Interviewer: A phenylalanine on one of the target's helices sits in the middle of this site. The target is the DNA polymerase beta domain protein region from Methanoplanus limicola, and the binder is a nanobody, numbered sequentially along its chain.

The target sequence: MLNTAKKFSELIRLKFRDKIKDIIVFGSVARHEETEMSDIDILVITKISDFRLKHSIISEAFDMSIESGHYISVKVLDETEYQKKKYLSFFRNISADGIAV

The starting nanobody: EVQLVESGGGLVQAGGSLRLFCAASGFTVSNYDLAWLRQAPGKRREWVALIQSDGSTYYADSVKDRFTISRDNAKNTVSLQMNSLKPEDTAIYFCARLGTGRLYLWGQGTQVTVSS

Backbone model:
């Protein structure tokens, strides 16, 4: 599952290039606790606030989910949204335990 | 025991509207990400719309601004409002629960046919 997340990151960075700030795997995959029933949890931080970019990233995640047989659950935030939310326990846990890819 | 039953499909003229329904049993729809997918004969299955457990919605480019996914937590249903229908929207439409257990858990689908 981590390899699938890395392939997703490669695709997203290739397709959207300089619009992507960070791609972070979190949850059970990042903690190496995943089972075959686990989702692949990913946070994508974009440099720009663009709903079409957000929807395109979700579309790519869905297409790759079909190919891999595992649901790639993506949350997409621009930098402004991330800065407002980074102190919430959910995002602090991602910063602590997440794997940049 | 976990089931999804799609309904509301039919034959409609291009430019028309149709509303699909997905009744869920064995789980609470607000606890999961749910999607509408579609598959036309001889084509690969493609996603159409997604509603995440937090209420966020997303659409494929081909249906954006024409389709609306929504959920009714009291009835434990998800629906897809389809407006400005085109012949290329002709497909079997599936409701799917995402995550936990399997990538997709879906029903038998409902046929939508758009005539020109």
């Amino acid at each position: 599952m981590l390899n699938t997340a890395k392939k997703f990151s490669e695709l997203i960075r290739l397709k959207f290039r300089d619009k992507i700030k960070d791609i972070i795997v979190f949850g059970s995959v990042a903690r190496h606790e995943e089972t075959e029933m686990s989702d692949i949890d990913i946070l994508v931080i974009t440099k720009i606030s663009d709903f079409r970019l957000k929807h395109s990233i979700i579309s790519e995640a869905f297409d790759m989910s079909i190919e891999s047989g595992h649901y790639i659950s993506v949350k997409v935030l621009d930098e402004t949204e991330y800065q407002k939310k980074k102190y919430l326990s959910f995002f602090r846990n991602i910063s602590a335990d997440g794997i940049a890819v | 025991e976990v089931q999804l039953v799609e309904s509301g499909g039919g034959l409609v003229q291009a430019g028309g509207s149709l509303r699909l329904f997905c009744a869920a049993s064995g789980f609470t729809v607000s606890n999961y990400d749910l999607a509408w997918l579609r598959q036309a004969p001889g084509k690969r299955r493609e996603w159409v719309a997604l509603i995440q457990s937090d209420g966020s919605t997303y659409y494929a480019d081909s249906v954006k601004d024409r389709f609306t996914i929504s959920r009714d937590n009291a009835k434990n249903t998800v629906s897809l409002q389809m407006n400005s229908l085109k012949p290329e929207d002709t497909a079997i439409y599936f409701c799917a629960r995402l995550g936990t257990g399997r990538l997709y858990l879906w029903g038998q689908g409902t046929q939508v046919t758009v005539s020109s």

How do they meet?

Designer: That residue is target Phe62, and the binder's Ala35, Leu37, Trp47, Leu50 and Leu98 gather around it. The binder's loops also reach neighbouring loops and a strand of the target. All structures and outcomes here are computed, not measured. Each step is compared with the parent, the best design so far.

Interviewer: Take valine in place of Leu50 and leucine in place of Tyr58, both in CDR2. Leu50 rests on target Phe62, and Tyr58 on target Lys54, His55 and Ile58. Would that be a predicted upgrade?

Designer: No, a downgrade. The variant has no reliable docking. Both side chains shrink, which may leave the helix poorly covered, but neither swap can be blamed alone.

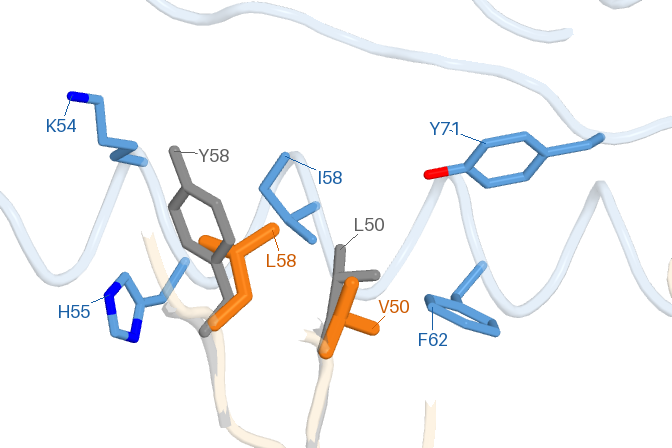
Valine in place of Leu50 and leucine in place of Tyr58, overlaid on the parent's pose near target Ile58 and Phe62, with old side chains gray, new ones orange and target residues blue. Each close-up shows one of several predicted models, with close polar atoms joined by dashes; the discussion ignores those that don't recur across predictions.

Interviewer: Leu34, in CDR1, makes no lasting contact with the target. Is predicted binding preserved with methionine in its place?

Designer: Yes, essentially preserved. Methionine stays clear of the target too, and is probably just a similar hydrophobic filler. The parent keeps leucine.

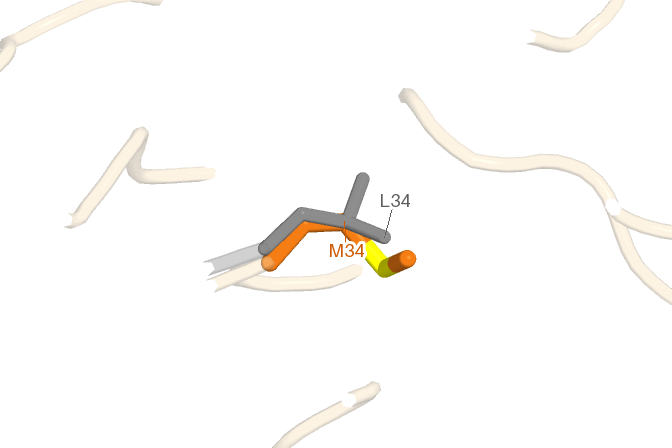
Methionine in place of Leu34, with no target residue close enough to draw.

Interviewer: Gly99, in CDR3, grazes target Asp39 and Tyr71. With phenylalanine in its place, would modelled binding suffer?

Designer: Yes, it would suffer, and the pose becomes uncertain. The loop may need glycine's small size or flexibility there.

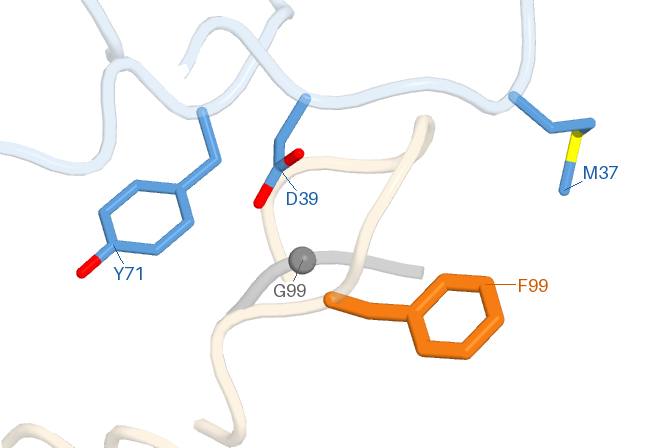
Phenylalanine in place of Gly99, near target Met37, Asp39 and Tyr71.

Interviewer: Would arginine in place of Leu50, which lies against target Phe62, be expected to outcompete the parent?

Designer: No, plausibly it would lose. No convincing complex emerges. A long, charged side chain is probably hard to bury in this hydrophobic patch.

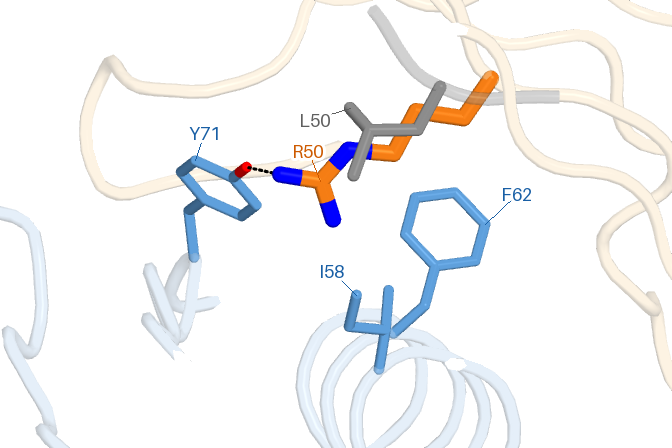
Arginine in place of Leu50, near target Ile58, Phe62 and Tyr71.

Interviewer: Next come glutamate in place of Asp33 and threonine in place of Tyr58. Asp33, in CDR1, leans on target Tyr71 and hydrogen-bonds to it, while Tyr58 covers target Lys54, His55 and Ile58. Is the binder predicted to become less sticky?

Designer: Yes, less sticky, with no dependable pose. Glutamate keeps the charge but may overreach, and threonine gives up the ring. Either could be responsible.

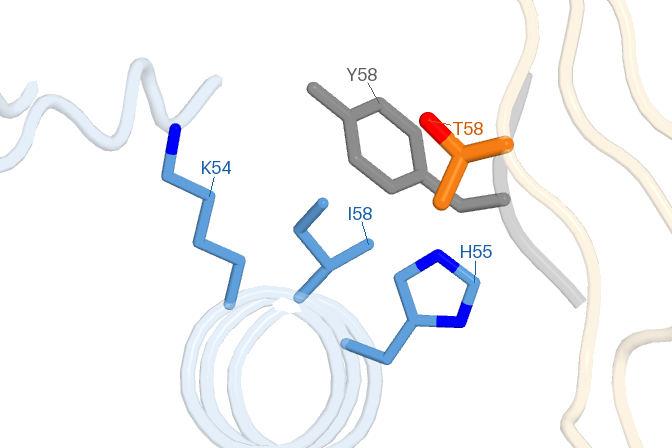
Threonine in place of Tyr58, near target Lys54, His55 and Ile58.

Interviewer: Now phenylalanine in place of Asp33, the partner of target Tyr71, and proline in place of Leu103, which touches target Ile66 from CDR3. Predicted gain, loss or no change?

Designer: Loss, and the docking is unresolved. Phenylalanine cannot make aspartate's hydrogen bond and proline constrains the backbone, so both are suspects.

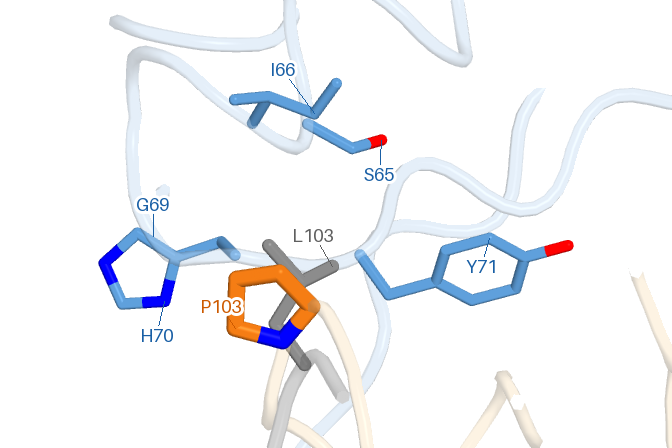
Proline in place of Leu103, near target Ser65, Ile66 and Tyr71.

Interviewer: Suppose the only swap is isoleucine in place of Asp33, still bonded to target Tyr71 in the parent. A predicted upgrade?

Designer: No, a downgrade, again without a trustworthy pose. This isolates position 33, and suggests that hydrophobic bulk is no substitute for a short hydrogen-bond acceptor.

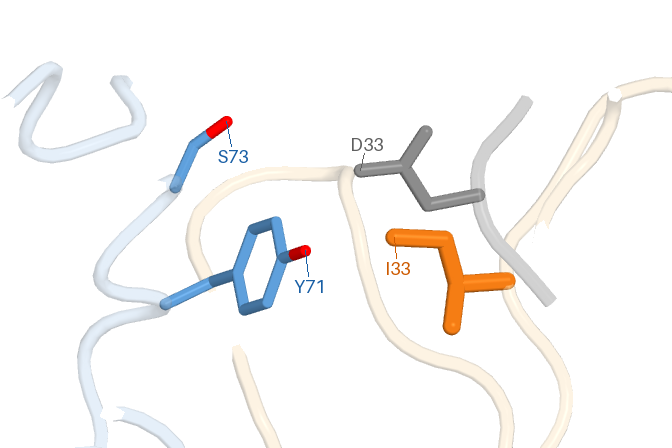
Isoleucine in place of Asp33, near target Tyr71 and Ser73.

Interviewer: Ser56, in CDR2, has no regular partner on the target. Is predicted binding preserved with threonine in its place?

Designer: Preserved and improved, so this becomes the parent. Threonine has no regular partner either, but other binder residues shift. Asp33 gains a hydrogen bond to target Ser73, Gln52 gains one to target Lys75, and Trp47 meets target Ile58, while Tyr58 leaves target His55. The branched side chain may steady CDR2, though that is an inference.

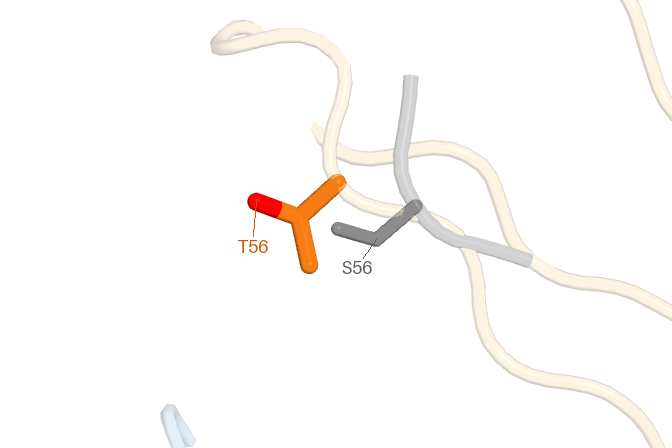
Threonine in place of Ser56, with no target residue close enough to draw.

Interviewer: In this parent, Leu50 only brushes target Ile58 and Tyr71. With methionine in its place, would modelled binding suffer?

Designer: No, it would hold steady. Methionine brushes the same residues, so the position seems to allow some variety among hydrophobic side chains. Leucine stays.

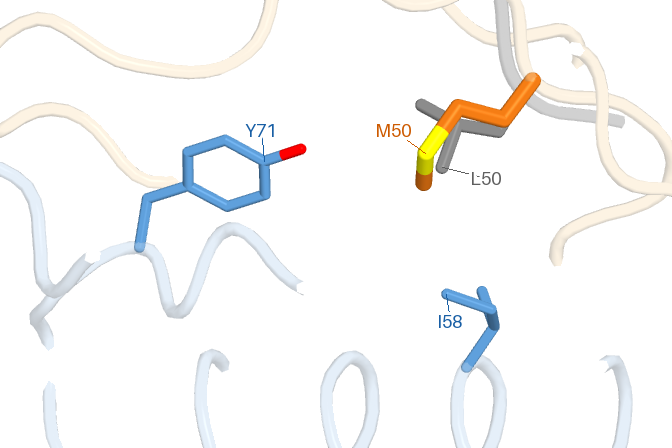
Methionine in place of Leu50, near target Ile58 and Tyr71.

Interviewer: Tyr58 now lies on target Ile58 and hydrogen-bonds to the backbone of target Val76. Would histidine in its place be expected to outcompete the parent?

Designer: No, plausibly it would lose by a wide margin. Histidine still touches target Ile58, but the backbone bond disappears, as does the bond from the binder's Gln52 to target Lys75. Tyrosine's reach and hydroxyl probably let it span helix and strand.

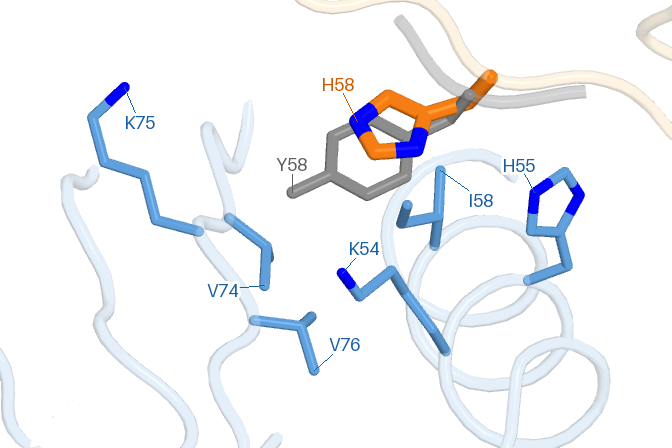
Histidine in place of Tyr58, near target Ile58, Lys75 and Val76.

Interviewer: Consider proline in place of Asp33 and leucine in place of Tyr104. Asp33 bonds to target Tyr71 and Ser73, and Tyr104, in CDR3, rests on target Ile66. Less sticky, by prediction?

Designer: Yes, much less sticky, and no credible pose is found. Proline cannot supply those side-chain bonds, although losing the tyrosine ring may contribute too.

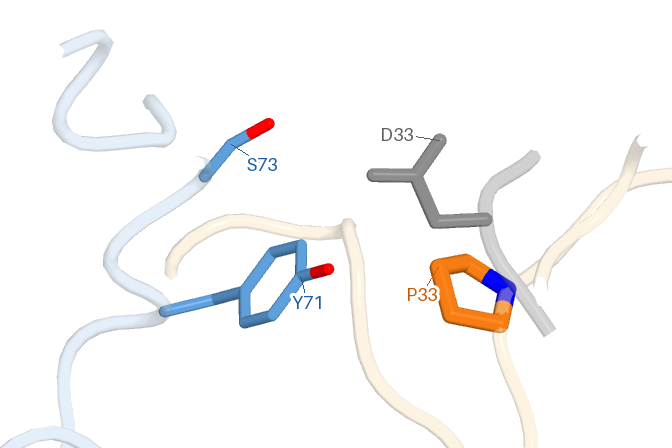
Proline in place of Asp33, near target Tyr71 and Ser73.

Interviewer: What about tryptophan in place of Asp33, with its bonds to target Tyr71 and Ser73, and isoleucine in place of Leu103, which contacts target Ser65, Ile66 and Tyr71? Predicted gain, loss or no change?

Designer: A large loss. Tryptophan lies against target Tyr71 without either hydrogen bond, and isoleucine touches target Phe62, Ser65 and Ile66. The binder's Gln52 also loses its bonds to the target strand. I suspect the missing aspartate, given the earlier steps, but these swaps come together.

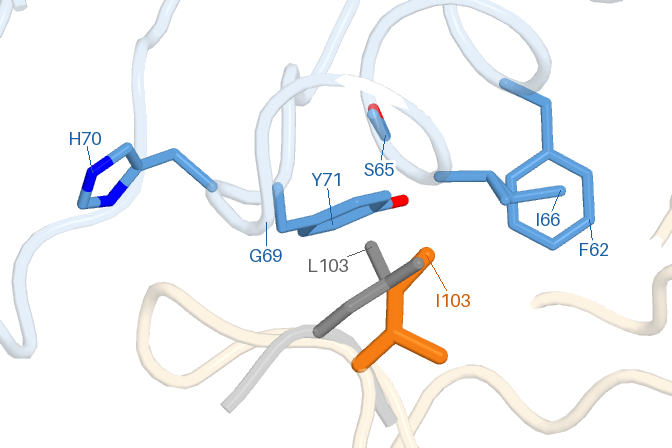
Isoleucine in place of Leu103, near target Phe62, Ser65 and Ile66.

Interviewer: Suppose we have arginine in place of both Gly99 and Tyr104. The glycine skims target Asp39 and Tyr71, and the tyrosine sits on target Ile66. A predicted upgrade?

Designer: No, a downgrade, even though Arg99 forms salt bridges with target Asp39 and Asp41 and a hydrogen bond to target Ser73. Arg104 loses contact, the binder's Asp33 lets go of target Ser73, and its Gln52 lets go of target Lys75. The new bonds may come at the expense of existing ones, or the lost tyrosine may be the cost.

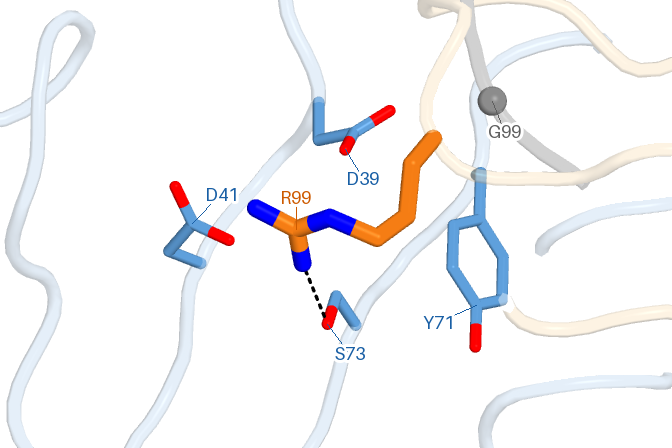
Arginine in place of Gly99, near target Asp39, Asp41, Tyr71 and Ser73.

Interviewer: Now glycine in place of Arg102 and isoleucine in place of Leu103. Arg102 holds nothing steadily, while Leu103 meets target Ser65, Ile66 and Tyr71. Is predicted binding preserved?

Designer: Preserved and greatly improved, and both swaps enter the parent. Glycine makes no lasting contact, and isoleucine only grazes target Ser65 and Ile66. The new contacts are elsewhere: the binder's Ala60 and Asp61 settle against target His55, with Asp61 adding a hydrogen bond through its backbone. A more pliable CDR3 might let the nanobody seat differently, but local contacts don't explain the gain, and neither swap earns sole credit.

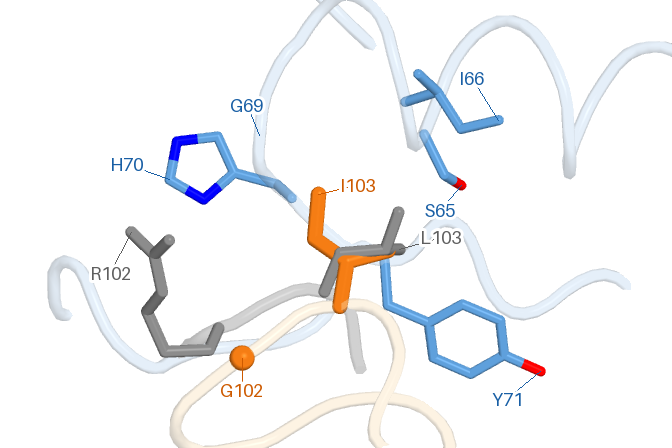
Glycine in place of Arg102 and isoleucine in place of Leu103, near target Ser65, Ile66 and Tyr71.

Interviewer: Take serine in place of Asn31 and arginine in place of Gln52. Asn31, in CDR1, stays off the target, while Gln52 bonds to the backbone of target Val74 and to target Lys75. Would modelled binding suffer?

Designer: Yes, badly. Serine stays off the target too. Arginine keeps the backbone bond but loses target Lys75, and the binder's Asp33 loses target Ser73. Contacts along the helix rearrange as well. A positive charge beside lysine is the likelier problem, though it isn't tested alone.

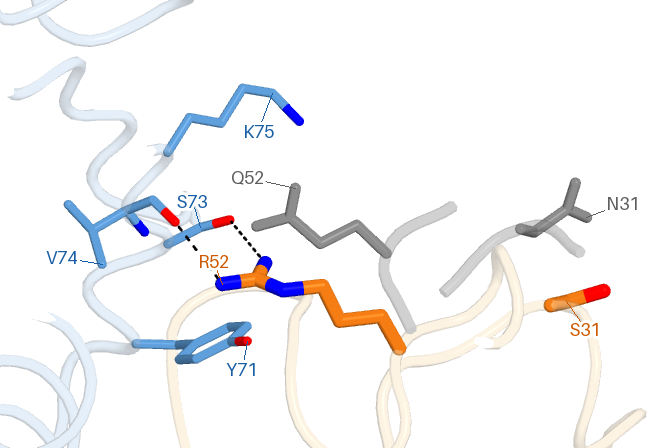
Serine in place of Asn31 and arginine in place of Gln52, with target Ser73, Val74 and Lys75.

Interviewer: Next are isoleucine in place of Leu50 and leucine in place of Thr100. Leu50 lightly touches target Ile58, Phe62 and Tyr71, and Thr100, in CDR3, bonds through its backbone to target Asp39. Would this variant be expected to outcompete the parent?

Designer: Yes, plausibly it would, and it becomes the parent. Leu100 keeps the backbone bond and adds packing against target Met37, while Ile50 just brushes target Ile58. The binder's Tyr59 leaves target Phe51, and its Asp61 loses a salt bridge to target Arg52. Leucine against methionine is an attractive hydrophobic explanation, but the result belongs to the pair.

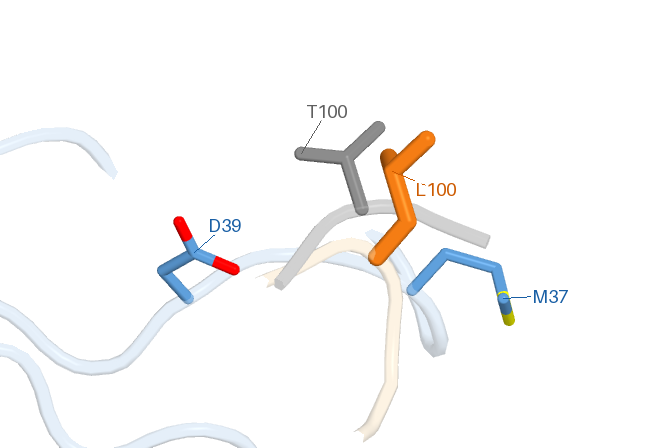
Leucine in place of Thr100, near target Met37 and Asp39.

Interviewer: Consider asparagine in place of Tyr58 and phenylalanine in place of Tyr59. Tyr58 spans target Ile58 and the backbone of target Val76, while Tyr59 skims target Phe51 and His55. Less sticky, by prediction?

Designer: Yes, far less sticky. Asparagine keeps target Ile58 but misses the backbone bond, and phenylalanine makes no steady contact. That echoes histidine at position 58, although the second swap may add to the damage.

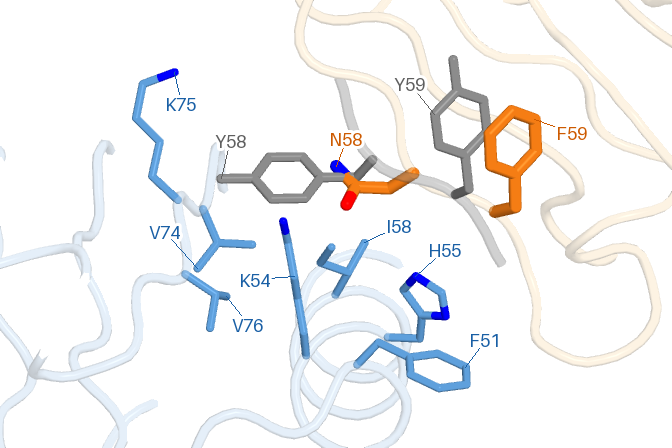
Asparagine in place of Tyr58 and phenylalanine in place of Tyr59, near target Phe51, His55, Ile58 and Val76.

Interviewer: Which design comes out best overall?

Designer: The one carrying Ile50, Thr56, Leu100, Gly102 and Ile103. It is predicted to bind far better than the start, with a confidently modelled interface.

Its sequence: EVQLVESGGGLVQAGGSLRLFCAASGFTVSNYDLAWLRQAPGKRREWVAIIQSDGTTYYADSVKDRFTISRDNAKNTVSLQMNSLKPEDTAIYFCARLGLGGIYLWGQGTQVTVSS

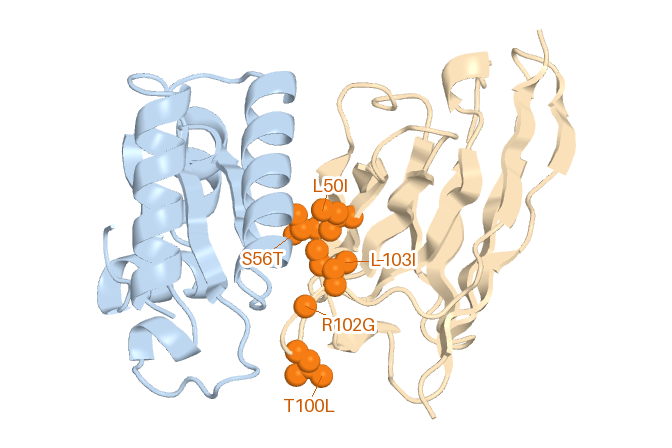
The whole final complex, with the target pale blue, the binder pale orange and the side chains that differ from the start as orange spheres.

Interviewer: So what does this target want from a binder?

Designer: The predictions favor hydrophobic cover for target Phe62, supplied by the binder's Leu37, Trp47, Leu98 and Ile103, with a medium-sized hydrophobic residue nearby at position 50. Beside that patch they favor precise polar partners: Asp33 for target Tyr71 and Ser73, Gln52 for target Val74 and Lys75, and Tyr58 reaching from target Ile58 to the Val76 backbone. The binder's Asp54 also pairs with target Lys75, and its Asp61 and Lys64 rest on the helix around target Phe51.

They also favor threonine at binder position 56 and, as parts of paired swaps, leucine at 100 against target Met37 and glycine at 102. They argue against replacing Asp33 or Tyr58, putting bulk at 99, or placing arginine at 50 and probably at 52. New salt bridges alone do not guarantee better predicted binding, especially when existing hydrogen bonds are lost.